# Editing a minibinder against a DinB superfamily protein

The binder covered a largely helical face of its target, a DinB superfamily protein from Bacteroidota. Loops, short strands and the target's amino terminus bordered this patch, which mixed hydrophobic and charged side chains.

Target sequence: MKQLFSSLSSQSNEIENTLLLFKQEQLTWVPETWDGIPGERFSAIEQICHIRDIETDGYHQRIQAILTENNPELASVAGYELAIQRDYKNADLKETITAFQEARKKTIAMIEAIDDEQWNRPAYFEGYGNITLRSLLHFLCSHDLEHLASLRWLLGKMG

Starting binder, 65 residues: SREAALAFIFSLLDAIAKVLQSDETPEDDLKFFARQEAKKFVAVGEGEREEAEELALKIFRGEPY

Co-folded model of the target and the binder:
Amino acid sequence: MKQLFSSLSSQSNEIENTLLLFKQEQLTWVPETWDGIPGERFSAIEQICHIRDIETDGYHQRIQAILTENNPELASVAGYELAIQRDYKNADLKETITAFQEARKKTIAMIEAIDDEQWNRPAYFEGYGNITLRSLLHFLCSHDLEHLASLRWLLGKMG
Amino acid sequence: SREAALAFIFSLLDAIAKVLQSDETPEDDLKFFARQEAKKFVAVGEGEREEAEELALKIFRGEPY
């Protein structure tokens, strides 16, 4: 679990640093073609709003449920619907980054005291199947990496 | 282009694999992650799901591919 904790801590900073490379007018830019890369068709500002809300509305609820219930069923988050409902394209970058960093600090606080038995606690994750708390947190880590890769791809596409 | 998408996917899976390998992730979890990531290869038209899953699993195990 050592690498997971290190990654969750460093990835929030890497995401912030990558977002700070975007000029204000570039935050809402999307390419004409996505070249088939995986993931949501989100601009940079939409991606950071999404990461924030997946953490708060998704992972905080999922972690709490696994720690307190026996084999809970964990809901997915409807990312595109939430992007419209919460008006992601008009969000303020600095406020959104701050909210994401606060959410990541809470995630780390929720998991830093977890023992071996708790890491093995099971759940059913809608759309993914049977998981453990360990695999859920690795899934959070890979979610960060996917969005970080997408943000870097957007920068390259703009040129 | 399909080549750019594949390069993106392989780079992403290599980054994920680094974390999974360093934490000595159990084999059942590696198989779970390989099933999820295989969907990305299928989405860009790169082979069948079973072949994509085997490839992702090799990456997550640190095996040559």
């Amino acid at each position: 679990m050592k690498q997971l904790f290190s990654s969750l801590s460093s990835q929030s900073n890497e995401i912030e640093n990558t977002l700070l490379l975007f000029k204000q007018e570039q935050l809402t830019w999307v390419p004409e073609t996505w070249d088939g890369i995986p993931g949501e068709r989100f601009s940079a500002i939409e991606q950071i709003c999404h990461i924030r809300d997946i953490e708060t509305d998704g992972y905080h609820q999922r972690i709490q449920a696994i720690l307190t219930e026996n084999n809970p069923e964990l809901a997915s988050v409807a990312g595109y619907e939430l992007a419209i409902q919460r008006d992601y394209k008009n969000a303020d970058l600095k406020e959104t980054i701050t909210a994401f960093q606060e959410a990541r600090k809470k995630t780390i606080a929720m998991i830093e005291a977890i023992d071996d038995e708790q890491w093995n606690r099971p759940a059913y994750f809608e759309g993914y199947g049977n998981i453990t708390l360990r695999s859920l947190l690795h899934f959070l880590c890979s979610h960060d990496l996917e969005h970080l890769a997408s943000l870097r791809w957007l920068l390259g596409k703009m040129g | 282009s399909r080549e750019a998408a594949l390069a993106f996917i392989f780079s992403l899976l290599d980054a994920i694999a680094k974390v999974l390998q360093s934490d000595e992730t159990p084999e059942d979890d590696l198989k779970f992650f390989a099933r999820q990531e295989a969907k990305k290869f299928v989405a860009v038209g790169e082979g069948e799901r079973e072949e994509a899953e085997e490839l992702a699993l090799k990456i997550f195990r640190g095996e040559p591919y």

The binder's first helix ran from the target loop around Ile37 to the target's amino terminus, while its second lay across target Tyr128, Ile131 and Phe139. All structures and outcomes here were computed, and none was confirmed by experiment. Each mutant was made from, and compared with, the working design, meaning the best so far.

## Glutamine 36 to histidine

This mutant ranked higher and became the working design. Like the glutamine, His36 in the second helix rested against target Tyr128 and Phe139. Its flat ring may have suited those aromatic neighbors better than a flexible amide.

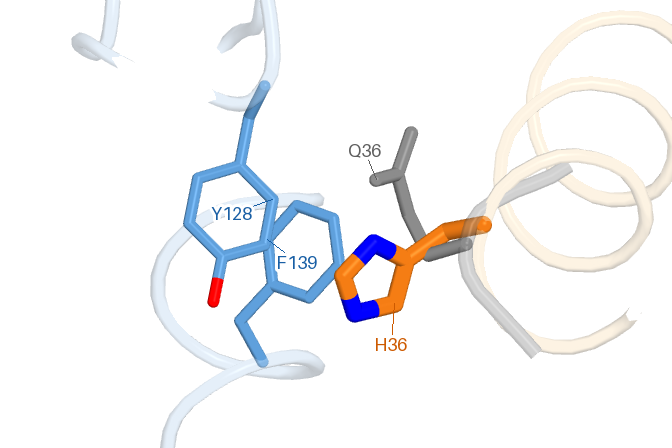
Glutamine 36 to histidine beside Tyr128 and Phe139, with the old side chain gray, the new one orange and target residues blue. The close-ups each come from a single predicted structure, whose polar contacts are dashed; the discussion ignores those that don't recur across predictions.

## Aspartate 23 to glutamate, lysine 40 to aspartate

Predicted affinity decreased sharply. Binder Asp23, late in the first helix, had hydrogen-bonded to the target's amino-terminal backbone and His138; the longer glutamate lost the bonds to Met1 and His138. In the second helix, Asp40 gave up the lysine's salt bridge to target Glu146. Either loss could have mattered.

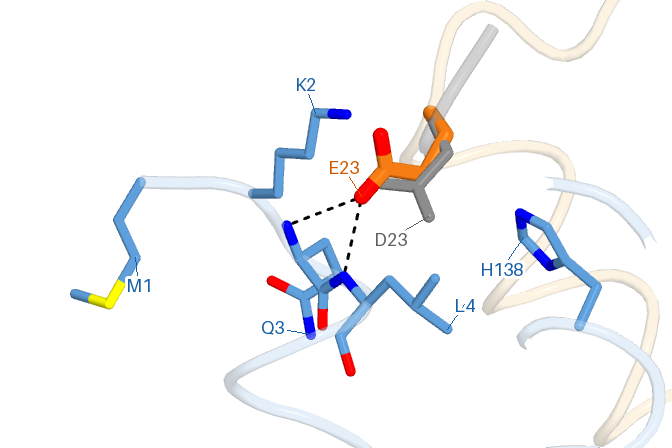
Aspartate 23 to glutamate near target Met1, Gln3, Leu4 and His138.

## Alanine 5 to valine, proline 26 to asparagine

The pair was computed to be strongly unfavorable. Binder Val5 reached target Asp35 and Ile37 as well as Gly36, but binder Ile9 lost target Pro38. Position 26, between the helices, made no lasting contact either way. The contacts did not explain so large a drop.

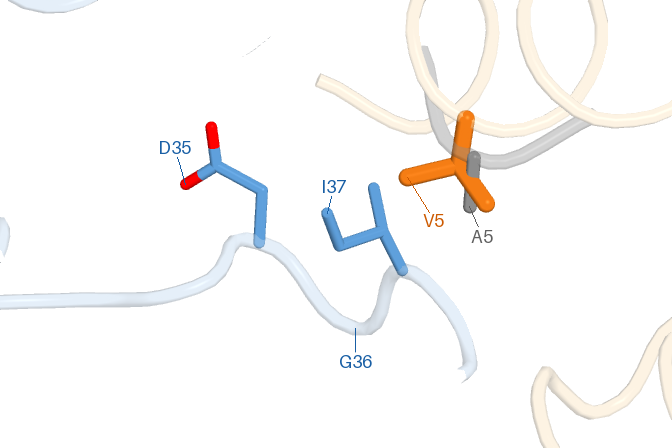
Alanine 5 to valine beside target Asp35, Gly36 and Ile37.

## Lysine 40 to tyrosine

On its own, this edit ranked far worse. The tyrosine still touched target Pro38, but offered Glu146 a neutral hydrogen bond in place of a salt bridge, suggesting that the positive charge mattered.

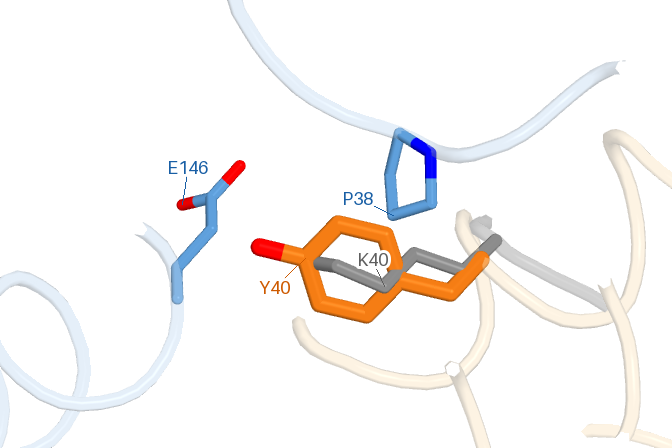
Lysine 40 to tyrosine near target Pro38 and Glu146.

## Phenylalanine 8 to isoleucine, histidine 36 to glutamine

This mutant ranked far lower. Binder Phe8, in the first helix, had nestled among target Ile37, Pro38, Ala149, Ser150 and Trp153. The mutant could not be placed reliably on the target, so its contacts could not be read.

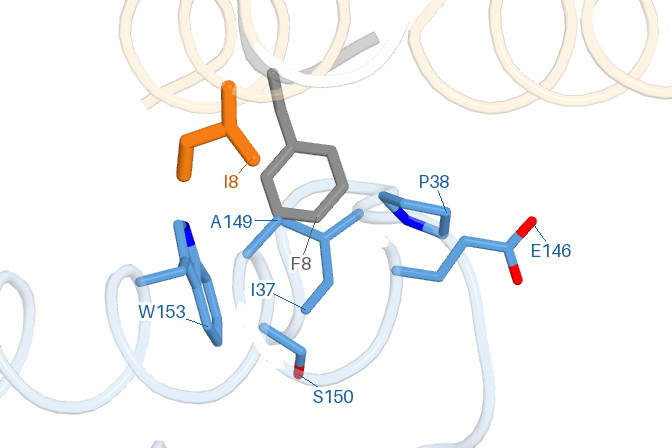
Phenylalanine 8 to isoleucine, with target Ile37, Pro38, Ala149 and Trp153.

## Leucine 12 to tyrosine

The edit was predicted to be harmful. Midway along the first helix, both side chains lay against target Leu145 and Glu146. No contact was lost, though the bulkier ring may have fitted less comfortably.

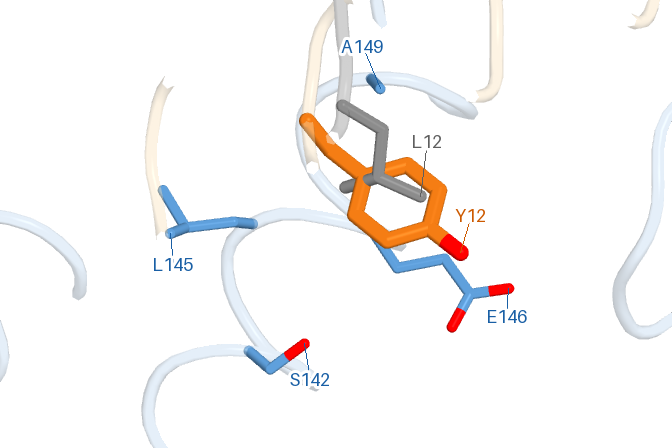
Leucine 12 to tyrosine beside target Leu145 and Glu146.

## Phenylalanine 8 to tyrosine, aspartate 29 to glutamate, histidine 36 to glutamine

Together these ranked much worse. Binder Tyr8 kept the phenylalanine's partners and hydrogen-bonded to the backbone of target Ser150, while Glu29, in the second helix, bonded to target Thr132 and Arg134. Burying a hydroxyl or undoing the histidine edit may have outweighed those gains.

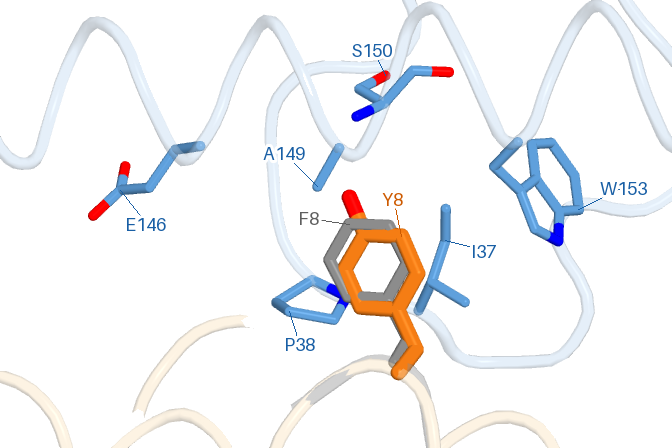
Phenylalanine 8 to tyrosine among target Ile37, Pro38, Ser150 and Trp153.

## Phenylalanine 8 to histidine, leucine 20 to alanine

A large decrease in predicted affinity followed. The smaller, more polar ring at binder position 8 missed target Ser150 and Trp153. Farther along that helix, Ala20 no longer reached target His138, which also lost its hydrogen bond to binder Asp23.

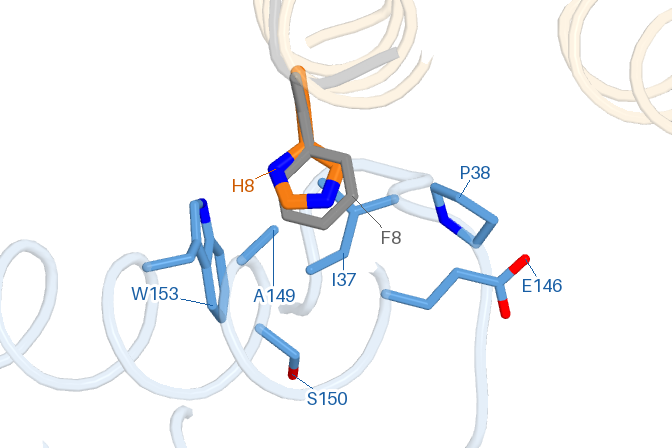
Phenylalanine 8 to histidine, with target Ile37, Pro38, Ala149 and Trp153.

## Leucine 12 to isoleucine, phenylalanine 32 to histidine

This combination ranked lower. Binder Ile12 added target Ala149, but binder Phe8 slipped off Trp153. In the second helix, His32 kept target Ile131 but traded Tyr128 and Phe139 for a backbone hydrogen bond to Asn130, perhaps poor compensation for hydrophobic contact.

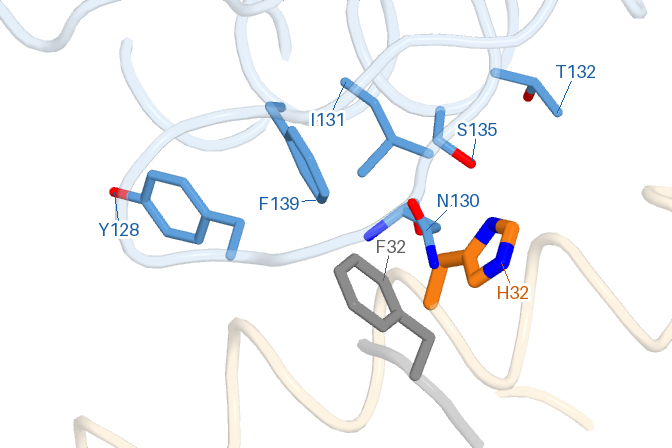
Phenylalanine 32 to histidine near target Tyr128, Asn130, Ile131 and Phe139.

## Phenylalanine 8 to isoleucine

Made alone, the edit was computed to be very unfavorable. Isoleucine retained target Ile37 and Trp153 but lost Pro38, Ala149 and Ser150. Being hydrophobic was apparently not enough without the ring's breadth.

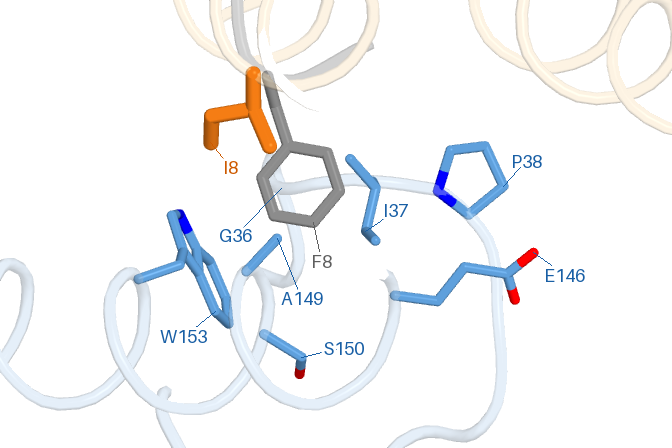
Phenylalanine 8 to isoleucine amid target Ile37, Pro38, Ser150 and Trp153.

## Phenylalanine 8 to glutamine, proline 26 to aspartate

The mutant ranked far below the working design. Binder Gln8 hydrogen-bonded to the backbone of target Ile37 and touched Trp153, but left the rest of the pocket, the likelier cause. Binder Asp26, like the proline, had no lasting partner.

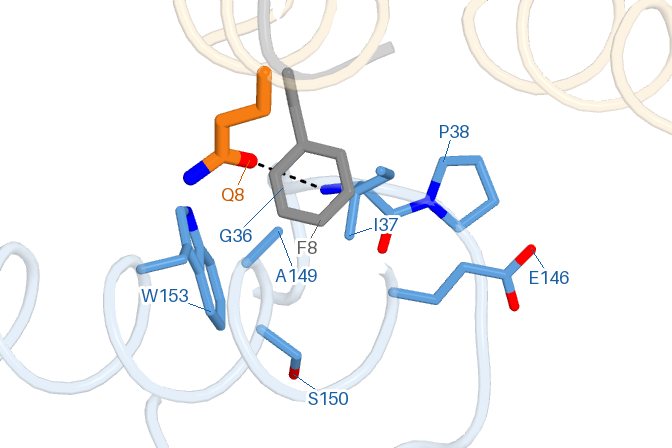
Phenylalanine 8 to glutamine near target Ile37, Pro38 and Trp153.

## Aspartate 29 to glutamate, phenylalanine 32 to isoleucine

Predicted affinity increased, and both edits were carried forward. Binder Asp29 had only grazed target Arg134; the longer glutamate formed a salt bridge with it, hydrogen-bonded to Thr132 and touched Ser135. Binder Ile32 released target Tyr128 but kept Ile131 and Phe139. The added reach plausibly helped, though neither edit was tested alone.

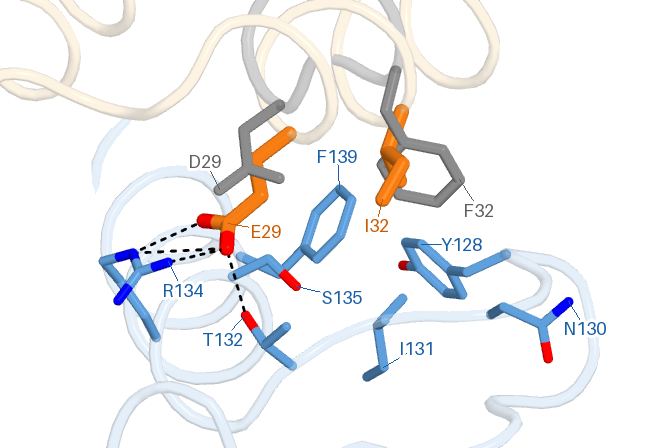
Aspartate 29 to glutamate and phenylalanine 32 to isoleucine near target Ile131, Thr132, Arg134 and Phe139.

## Phenylalanine 8 to asparagine, threonine 25 to glutamine

These edits were predicted to be very harmful. Binder Gln25, in the connecting loop, gained a hydrogen bond to target Arg134, but the short, polar Asn8 merely brushed the rim of the phenylalanine's pocket. Binder Asp23 also lost its bond to target His138.

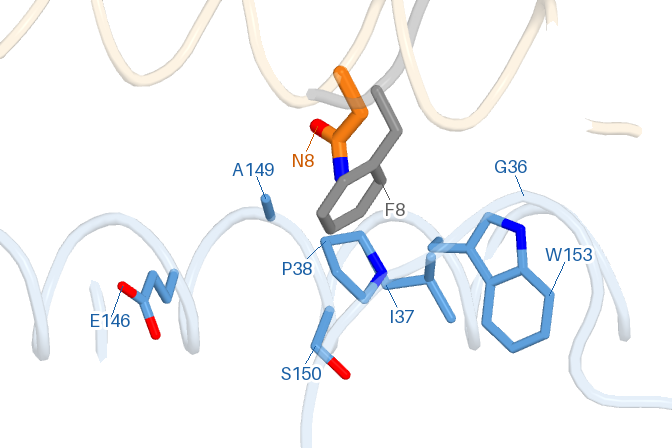
Phenylalanine 8 to asparagine, with target Gly36, Ile37, Pro38 and Trp153.

## Leucine 12 to phenylalanine, phenylalanine 33 to tryptophan, lysine 40 to histidine

The trio ranked far worse. Binder Phe12 kept the leucine's partners. In the second helix, Trp33 stayed on target His138 and Phe139 but exchanged Ser135 for Ser142, and His40 lost the salt bridge to target Glu146. Crowding and lost charge could both have contributed.

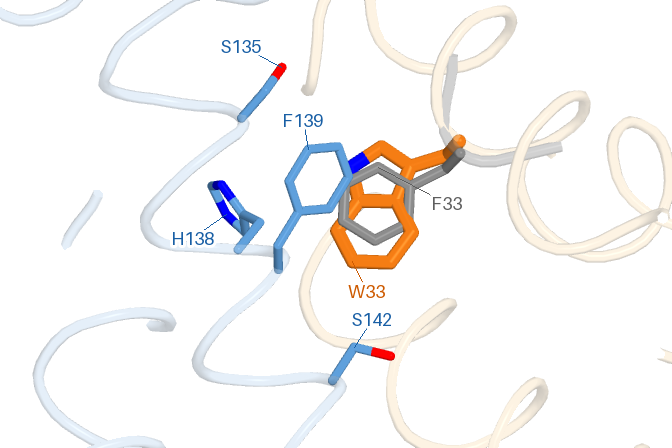
Phenylalanine 33 to tryptophan beside target Ser135, His138, Phe139 and Ser142.

## Alanine 4 to glutamate, alanine 5 to proline, threonine 25 to valine

This mutant ranked better and became the working design. Binder Glu4 hydrogen-bonded to target Trp153, which the alanine had not reached, despite the like charge of target Asp35 nearby. Binder Pro5 stayed on target Gly36, and Val25 settled against target His138, which threonine had only skimmed. The credit could not be divided.

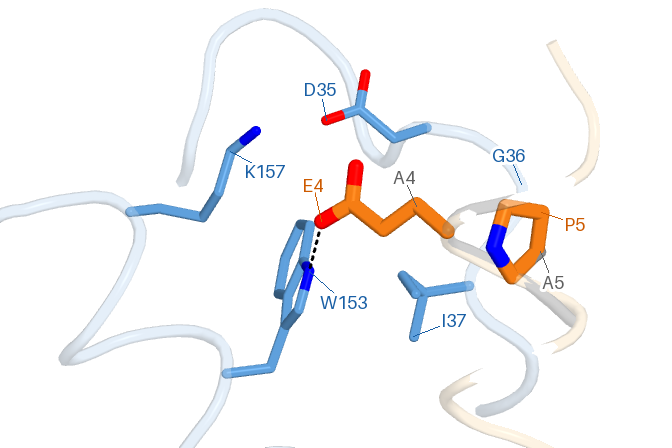
Alanine 4 to glutamate and alanine 5 to proline near target Asp35, Gly36 and Trp153.

## Glutamate 37 to tyrosine

The edit was predicted to be harmless but no help, and was not kept. In the second helix, the glutamate had scarcely met target Ser142; tyrosine lay against Phe139 and hydrogen-bonded to Ser142 and Glu146. Extra contacts did not guarantee a higher rank.

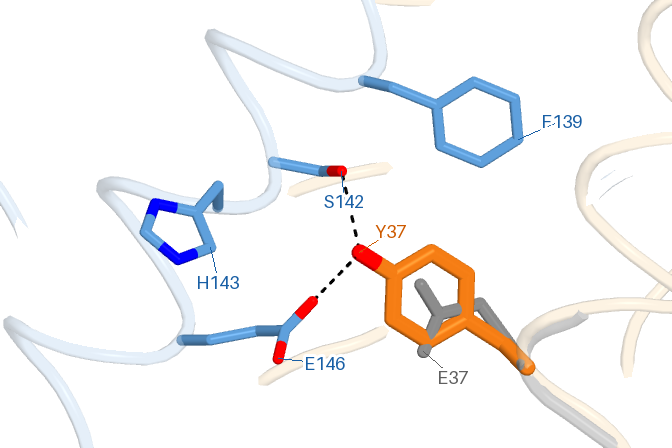
Glutamate 37 to tyrosine beside target Phe139, Ser142 and Glu146.

## Proline 5 to alanine, lysine 40 to tyrosine

Predicted affinity decreased. Binder Ala5 touched target Gly36 just as proline had, while Tyr40 again reduced the salt bridge with target Glu146 to a hydrogen bond. Given its earlier result, the tyrosine was the likelier cause.

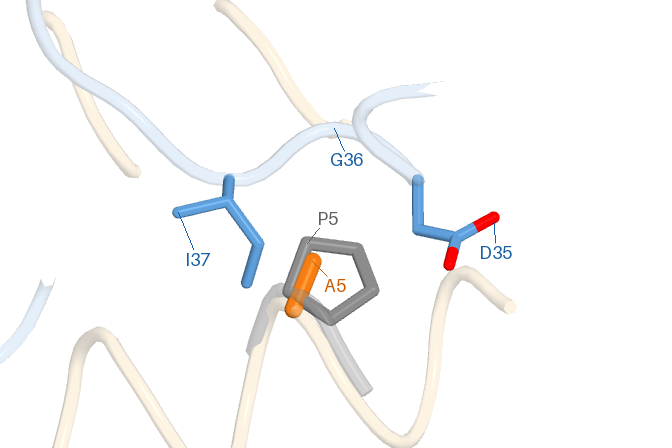
Proline 5 to alanine near target Asp35, Gly36 and Ile37.

## Proline 5 to alanine, glutamate 27 to aspartate, lysine 40 to tyrosine

This set was computed to be unfavorable. Neither acid at binder position 27 engaged the target, and Ala5 stayed on target Gly36. Binder Tyr40 leaned on target Glu146 and hydrogen-bonded to it, but the salt bridge was again missing.

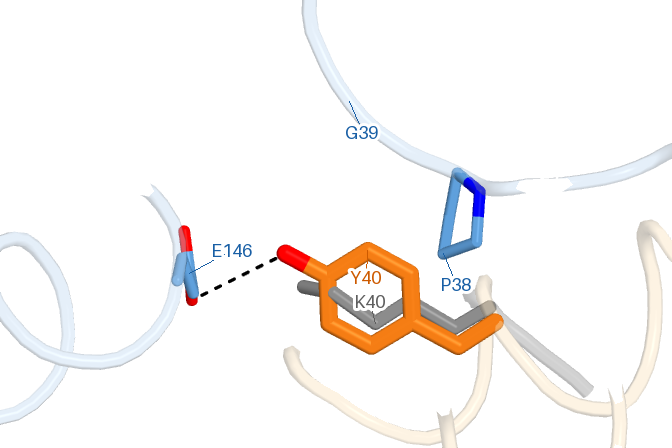
Lysine 40 to tyrosine, with target Pro38, Gly39 and Glu146.

## What this target wants from a binder

The best design carried Glu4, Pro5, Val25, Glu29, Ile32 and His36. It ranked far above the start, with a confidently predicted interface.

Final binder: SREEPLAFIFSLLDAIAKVLQSDEVPEDELKIFARHEAKKFVAVGEGEREEAEELALKIFRGEPY

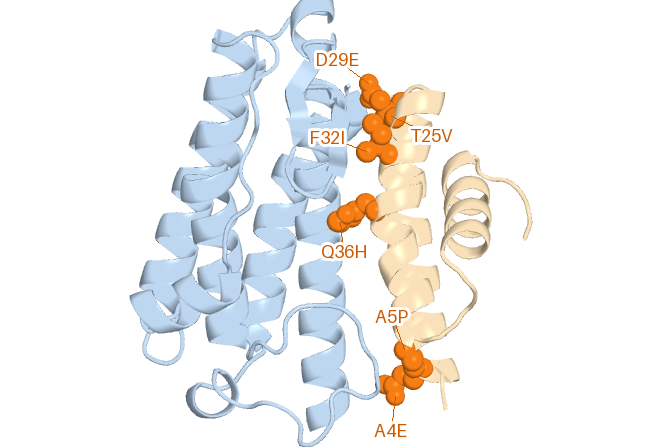
The final complex, with the target pale blue, the binder pale orange and side chains that differ from the start as orange spheres.

The predictions favored phenylalanine at binder position 8, between the target's Ile37 loop and Trp153, and lysine at 40, opposite target Glu146. Every mutant that replaced either ranked lower. They also favored leucine at 12 against target Leu145, and histidine at 36 against target Tyr128 and Phe139.

Evidence from combined edits was less certain. It supported binder Asp23 at the target's amino terminus, Glu29 reaching target Arg134, and hydrophobic Leu20, Val25, Ile32 and Phe33 around target Ile131, His138 and Phe139. Binder Glu4 and Pro5 suited the start of the first helix as part of one such combination.

The predictions argued against smaller or polar residues at binder position 8, aromatic bulk at 12, and trading hydrophobic contact or a salt bridge for a hydrogen bond.